# Designing a nanobody against a Pedobacter transcriptional regulator

The target was a transcriptional regulator from Pedobacter, possibly a single domain of it.

Target sequence: MTNHIGQNIRSLRKKQNWSQEKVAKGLEISIPAYSKIETGITDINIDRLHQIAAFFNVSVVDILIDEQAGSKSQEQGMITELKAKLAKREEEYIQLQAKIIDLYEKLKKI

Starting nanobody, numbered sequentially along the chain: QVQLVESGGGLVQAGGSLRLSCTASGRTFSIHLMAWFRQAPGKEREFLATVRWYSGVTYYMDSVKGRFTISRDKGKNTVYLQMDSLKPEDTAVYYCTANTPGPFILDYWGQGTQVTVSS

Every structure and binding outcome here was computed, with no affinity experiment behind it.

## CDR1 and CDR2 at the target's helices

Step 1, Ser30Asp+Ser55Leu+Tyr59Phe, underperformed the starting nanobody in silico by a wide margin. Originally, binder Ser30 in CDR1 hydrogen-bonded to target Glu28. In CDR2, Ser55 hydrogen-bonded to target Glu90, and Tyr59 lay against target Ile94, Gln95 and Ala98. The variant could not be placed reliably on the target. Aspartate may have repelled Glu28, and leucine has no hydroxyl to offer Glu90, but no single replacement could be blamed. The starting design remained the baseline, the best so far.

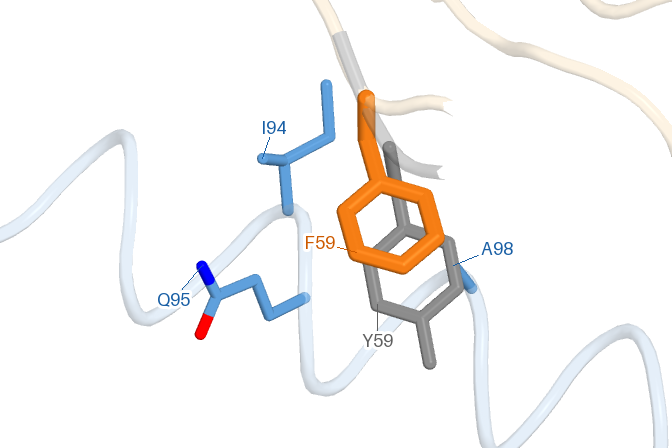
Tyr59Phe beside target Ile94, Gln95 and Ala98, with the old side chain gray, the new one orange and target residues blue. Only one of the repeated predictions is pictured each time, with dashes for its possible hydrogen bonds; the discussion ignores those that don't recur across predictions.

## The CDR3 loop

Step 2, Pro101Ile, was predicted to strengthen binding and became the baseline. Neither residue at this binder position touched the target consistently. Nearby, though, the backbone of binder Pro103 gained a hydrogen bond to target Gln97, and Phe104 settled against Gln97 and Ile100. Binder Ile105 lost target Ile100 and Ile101, and framework Phe37 also lost the latter. Removing proline's backbone constraint may have let the loop rearrange.

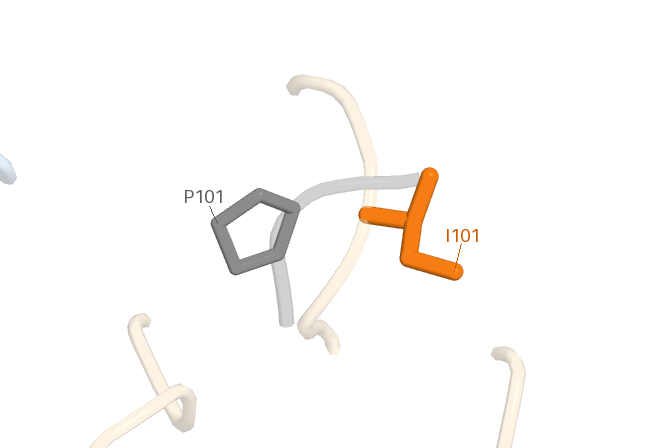
Pro101Ile in the binder, with no target residue near enough to be drawn.

Step 3, Ile105Pro, performed about as well as the baseline in silico. Binder Ile105 had rested on target Tyr104, which proline only grazed. Binder Phe37 regained target Ile101, but Leu33 lost it, and Pro103 and Phe104 let go of target Gln97. The trade appeared roughly even, and the replacement was set aside.

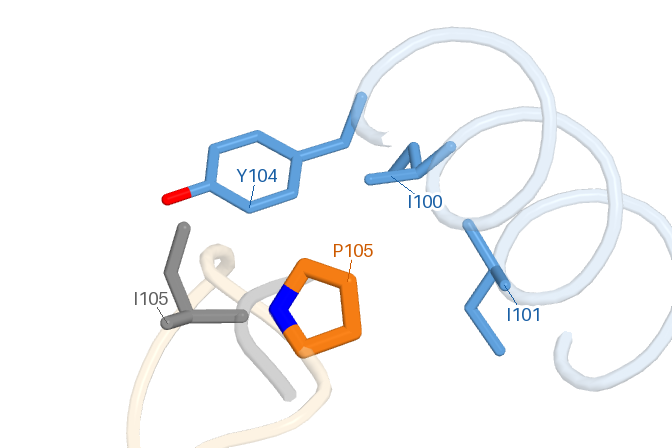
Ile105Pro with target Ile100, Ile101 and Tyr104.

## CDR1 and CDR3 together

Step 4, Arg27Tyr+Ile105Pro, left predicted binding essentially unchanged and was not kept. Binder Arg27 had formed a salt bridge with Glu28, in a target loop, whereas tyrosine hardly reached that residue. Pro105 lay on target Tyr104, and the other shifts matched step 3. The salt bridge seemed dispensable here, perhaps because water competes well for exposed charges.

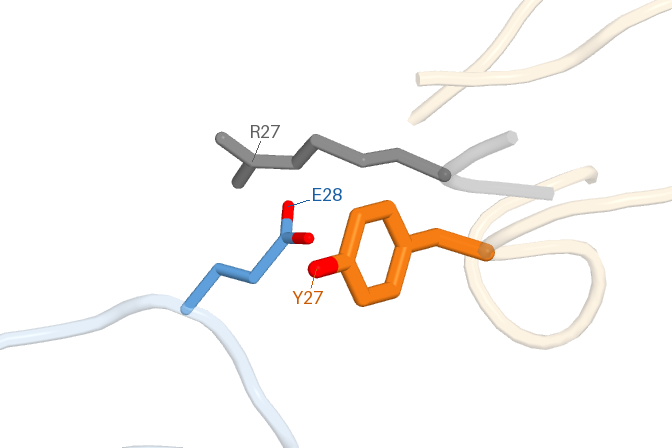
Arg27Tyr next to target Glu28.

With step 5, Phe29Leu+Ile105Pro, the nanobody became more likely to bind, by the model, and both replacements entered the baseline. Binder Phe29 had contacted target Leu27 and Gln51, with a backbone hydrogen bond to the latter. Leucine instead nestled against Gln51 and Phe55, while Pro105 held on to target Tyr104. Binder Ser30 and His32 gained hydrogen bonds to target Gln51 and Asp47, respectively, although some contacts were lost elsewhere.

Since Ile105Pro alone had been neutral, leucine made the difference in this background. Its smaller hydrophobic side chain may have let CDR1 sit more comfortably against the helix.

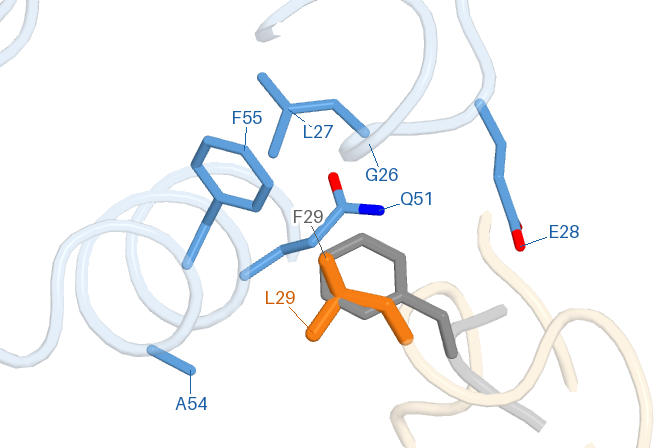
Phe29Leu among target Leu27, Gln51, Ala54 and Phe55.

## CDR2 between Asp47 and Glu90

Step 6, Val51Ile+Arg52Lys+Ser55Tyr, was predicted to weaken binding sharply and was discarded. Binder Val51 had only brushed target Ile94, but Arg52 had formed salt bridges with target Asp47 and Glu90, hydrogen-bonded to Gln97 and leaned on Tyr93 and Ile94. The variant had no dependable binding pose. Lysine keeps the charge but lacks arginine's broad, many-donor head, and tyrosine may have been too large for Ser55's place beside Glu90. Their separate effects were unknown.

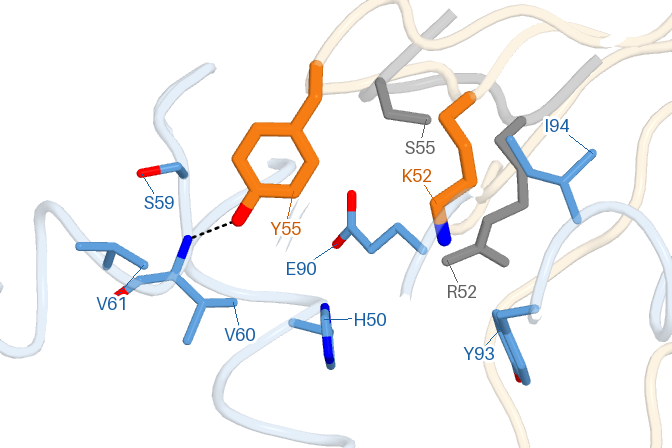
Arg52Lys and Ser55Tyr near target His50, Glu90, Tyr93 and Ile94.

## Around Glu28 and Gln51

Step 7, Arg27Tyr by itself, matched the baseline in silico and was not adopted. Binder Arg27 now merely rested on target Glu28. Tyrosine did so too, and added hydrogen bonds to target Gln51 and the Gly26 backbone. However, binder Ser30 lost its bonds to Glu28 and Gln51, so the gains and losses may have cancelled.

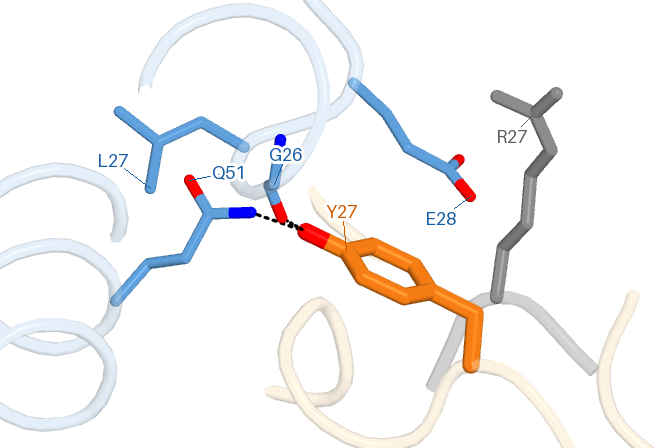
Arg27Tyr with target Gly26, Leu27, Glu28 and Gln51.

Step 8, Arg27Tyr+Ser30Asn, produced a design far less likely to bind, by the model. No trustworthy pose emerged to replace the contacts of binder Arg27 and Ser30 with target Glu28 and Gln51. Tyrosine alone had been tolerated, which pointed to asparagine as the trouble in this setting. The baseline stood.

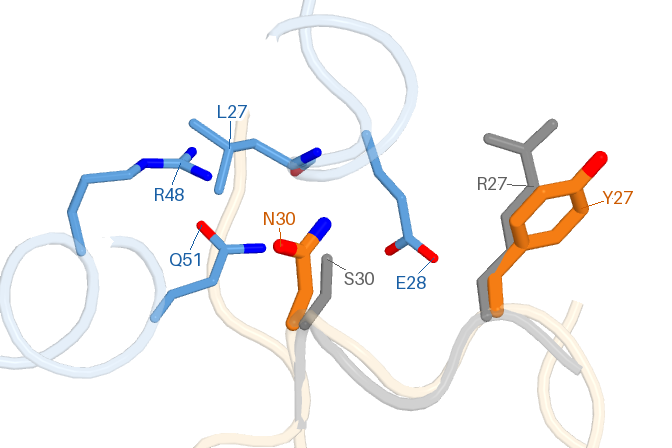
Ser30Asn and Arg27Tyr laid onto the earlier design's pose, near target Leu27, Glu28, Arg48 and Gln51.

Step 9, Leu29Phe+Ile101Pro+Pro105Glu, underperformed heavily in silico and was dropped. In the baseline, binder Leu29 touched target Gln51 and Phe55, Pro105 touched Tyr104, and binder Ile101 had come to lie against target Asp47, Arg48 and Gln51. The model could not dock the variant with confidence. It undid two earlier replacements and put a charge where a nonpolar ring had met Tyr104, any of which could have contributed.

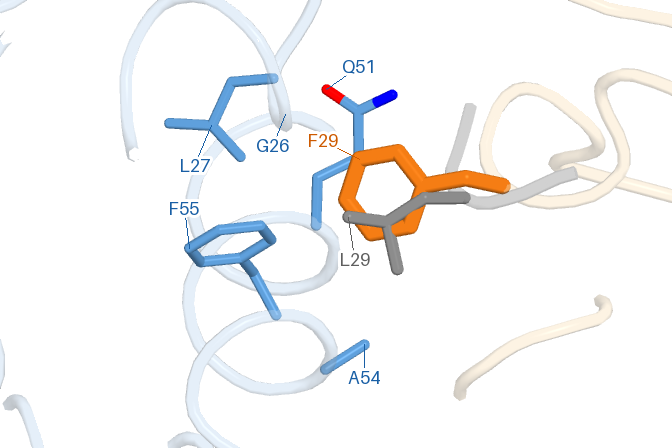
Leu29Phe with target Leu27, Gln51, Ala54 and Phe55.

In step 10, Ser30Asn alone greatly weakened predicted binding and was rejected. Binder Ser30 had hydrogen-bonded to target Glu28 and Gln51, while the asparagine variant again lacked a reliable pose. In this background, the longer amide apparently could not stand in for the small hydroxyl.

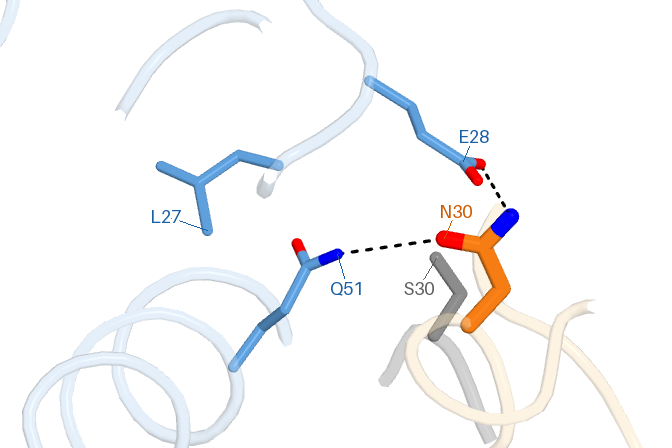
Ser30Asn beside target Leu27, Glu28 and Gln51.

Step 11, Arg27Tyr+Ser30Asn+Thr100Lys, outperformed the baseline in silico, and all three replacements were carried forward. Binder Tyr27 retained the contact with target Glu28 and hydrogen-bonded to Gln51 and the Gly26 backbone. Asn30 gave up serine's bonds and only skimmed Glu28, Arg48 and Gln51. Binder Leu33 recovered target Ile101, and framework Phe47 recovered Asp102.

Only Thr100Lys separated this design from step 8, so it was decisive in this combination. Yet neither threonine nor lysine at that CDR3 position held a steady target contact. An effect on loop shape or overall charge was possible, but the contacts did not explain the result.

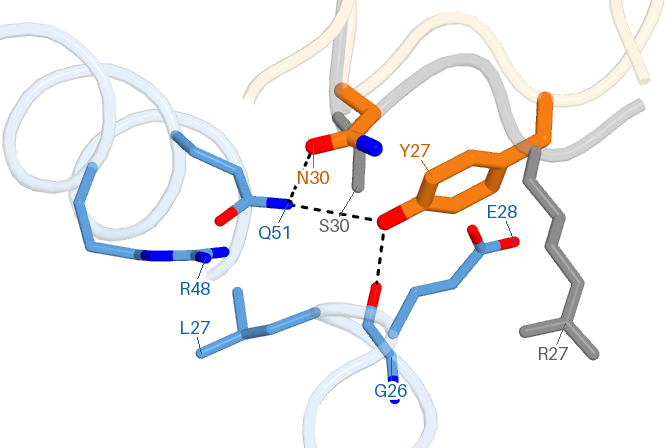
Arg27Tyr and Ser30Asn with target Gly26, Glu28, Arg48 and Gln51.

## The helix face around Ile94

Step 12, Val51Ala+Tyr59Gln, left the nanobody much less likely to bind, by the model, and was not retained. Binder Val51 had scarcely met target Ile94, whereas Tyr59 had covered Ile94, Gln95 and Ala98. No convincing pose was found for the variant. Glutamine may have covered that largely nonpolar patch poorly, or alanine may have given CDR2 less internal support.

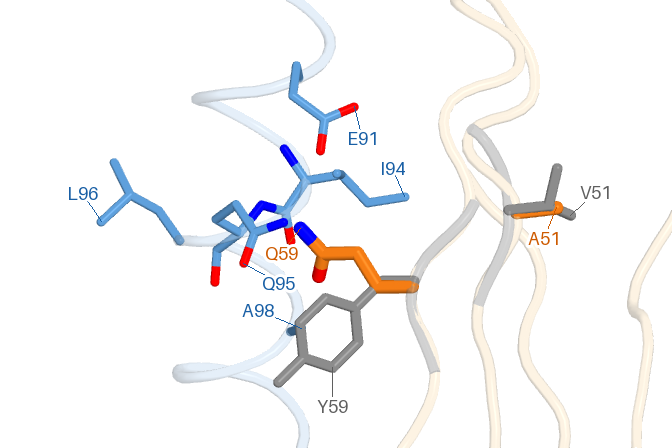
Tyr59Gln and Val51Ala laid onto the earlier design's pose, near target Glu91, Ile94, Gln95 and Ala98.

## The loops around Asp47 and Gln51

Step 13, Tyr27Arg+Leu29Phe, was predicted to weaken binding substantially, leaving the baseline in place. Binder Arg27 traded tyrosine's hydrogen bonds to target Gly26 and Gln51 for a salt bridge with Glu28. Where Leu29 had contacted target Gln51, Ala54 and Phe55, phenylalanine exchanged Ala54 for Leu27. Binder Asn30 gained a bond to Glu28, but His32 lost target Gln97 and Leu33 lost target Ile101. The pair may have drawn CDR1 toward Glu28 at the expense of the neighboring helix.

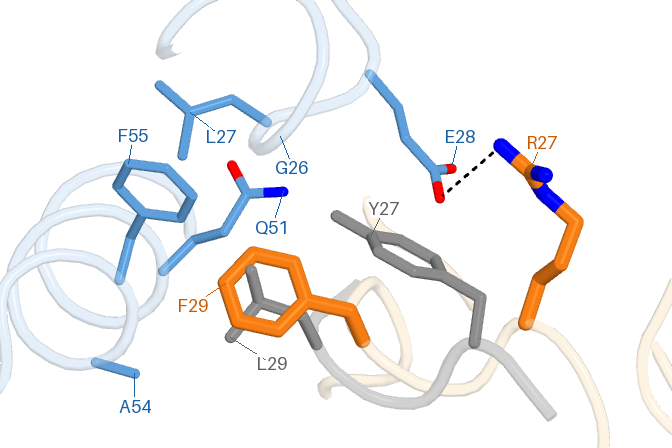
Leu29Phe and Tyr27Arg with target Leu27, Glu28, Gln51, Ala54 and Phe55.

Step 14, Ile101Pro, underperformed in silico, so isoleucine stayed. Binder Ile101 had spanned target Asp47, Arg48 and Gln51, while proline reached only Asp47. Binder Tyr27 lost its hydrogen bond to Gln51, and His32 lost its bond to Gln97 and shifted another to the Asp47 backbone. Together with step 2, this suggested that isoleucine helped through both loop conformation and, by now, direct packing.

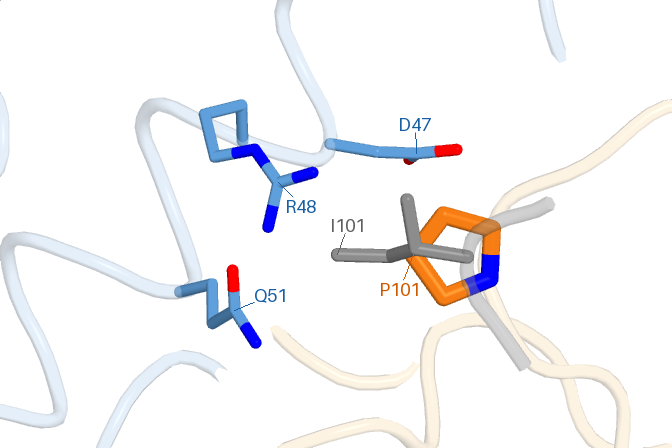
Binder Ile101Pro beside target Asp47, Arg48 and Gln51.

## Contacts near Glu90 and Phe55

Step 15, Asn30Ser+Val57Ile, made binding less likely, by the model, and was passed over. Binder Ser30 only grazed target Gln51, without regaining its earlier hydrogen bonds. In CDR2, Ile57 added target Glu90 to valine's contacts with Glu91 and Ile94. Meanwhile, binder His32 lost its bond to target Asp47, Leu33 lost Ile101 and Phe47 lost Asp102. Either replacement could have shifted the fit.

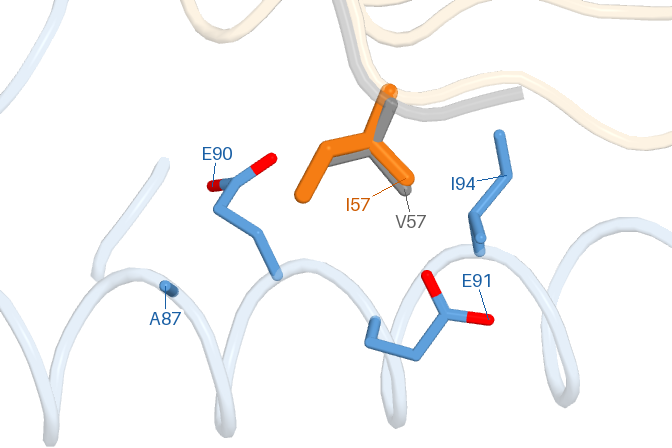
Val57Ile with target Ala87, Glu90, Glu91 and Ile94.

Step 16, Ser55His, brought a steep fall in predicted binding and was rejected. Binder Ser55 had sat against target Glu90 and hydrogen-bonded to it, and with histidine the model found no credible pose. Histidine can also donate a hydrogen bond, so size was the likelier problem. That fitted the bulky leucine and tyrosine of steps 1 and 6, though those had come with other replacements.

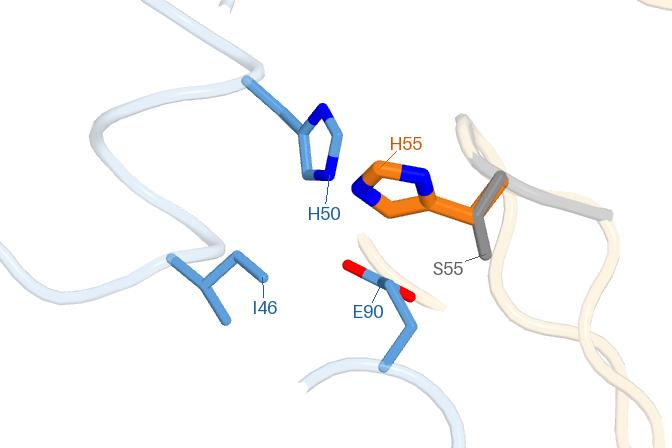
Ser55His laid onto the earlier design's pose, near target Ile46, His50 and Glu90.

Step 17, Leu29Phe+Ile101Pro, strongly underperformed the baseline in silico and was not kept. Binder Phe29 retained target Ala54 and Phe55 but lost Gln51, and Pro101 kept none of isoleucine's steady contacts. Binder Tyr27 also lost Gln51, while Leu33 and Phe47 lost target Ile101 and Asp102. The drop exceeded that of Ile101Pro alone, again suggesting that leucine suited position 29 better than an aromatic ring.

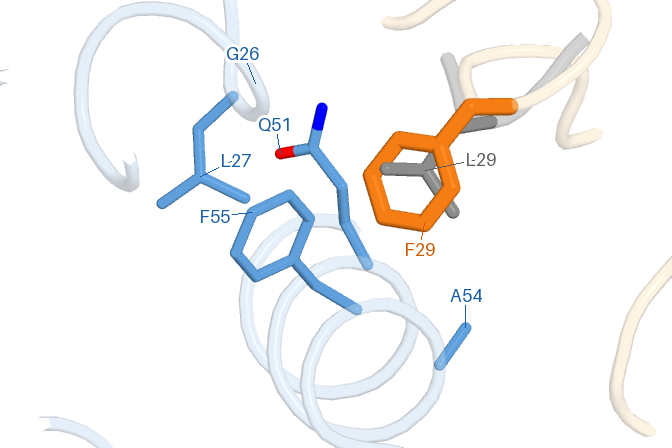
Leu29Phe with target Leu27, Gln51, Ala54 and Phe55.

## The whole interface

The best design came from step 11. It carried Arg27Tyr+Phe29Leu+Ser30Asn+Thr100Lys+Pro101Ile+Ile105Pro, had a confidently modelled interface and far outperformed the starting nanobody in silico.

Final sequence: QVQLVESGGGLVQAGGSLRLSCTASGYTLNIHLMAWFRQAPGKEREFLATVRWYSGVTYYMDSVKGRFTISRDKGKNTVYLQMDSLKPEDTAVYYCTANKIGPFPLDYWGQGTQVTVSS

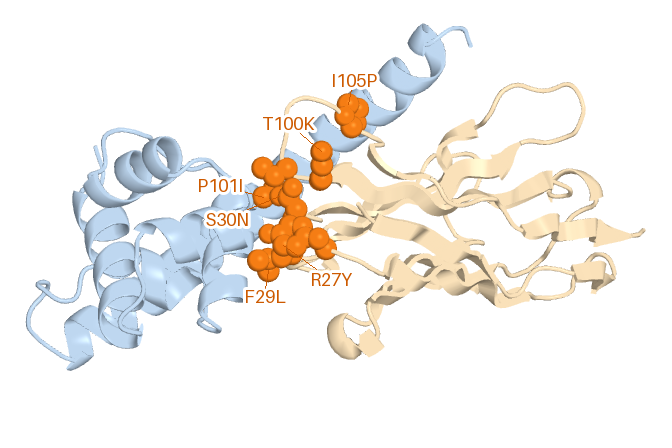
The final complex, with the target pale blue, the binder pale orange and side chains that differ from the start shown as orange spheres.

Around target Gln51, the predictions favored moderately sized aliphatic side chains: binder Leu29 against Gln51, Ala54 and Phe55, and binder Ile101 against Asp47, Arg48 and Gln51. Tyr27 supplied hydrogen bonds there but was neutral alone. Asn30 was favorable only in the combination containing Lys100.

In CDR2, the favored designs kept Arg52 bridging target Asp47 and Glu90, the small Ser55 bonding to Glu90, and Val57 and Tyr59 covering Ile94. Of these, only Ser55 was tested by itself. Further along that target helix, binder Leu33, Phe37, Phe47 and Leu106 enclosed target Ile101 in hydrophobic side chains, and Arg45 paired with target Glu105, though none of these binder positions was varied.

The predictions argued against bulk at binder position 55, phenylalanine at 29, proline at 101, and asparagine at 30 without its accompanying replacements.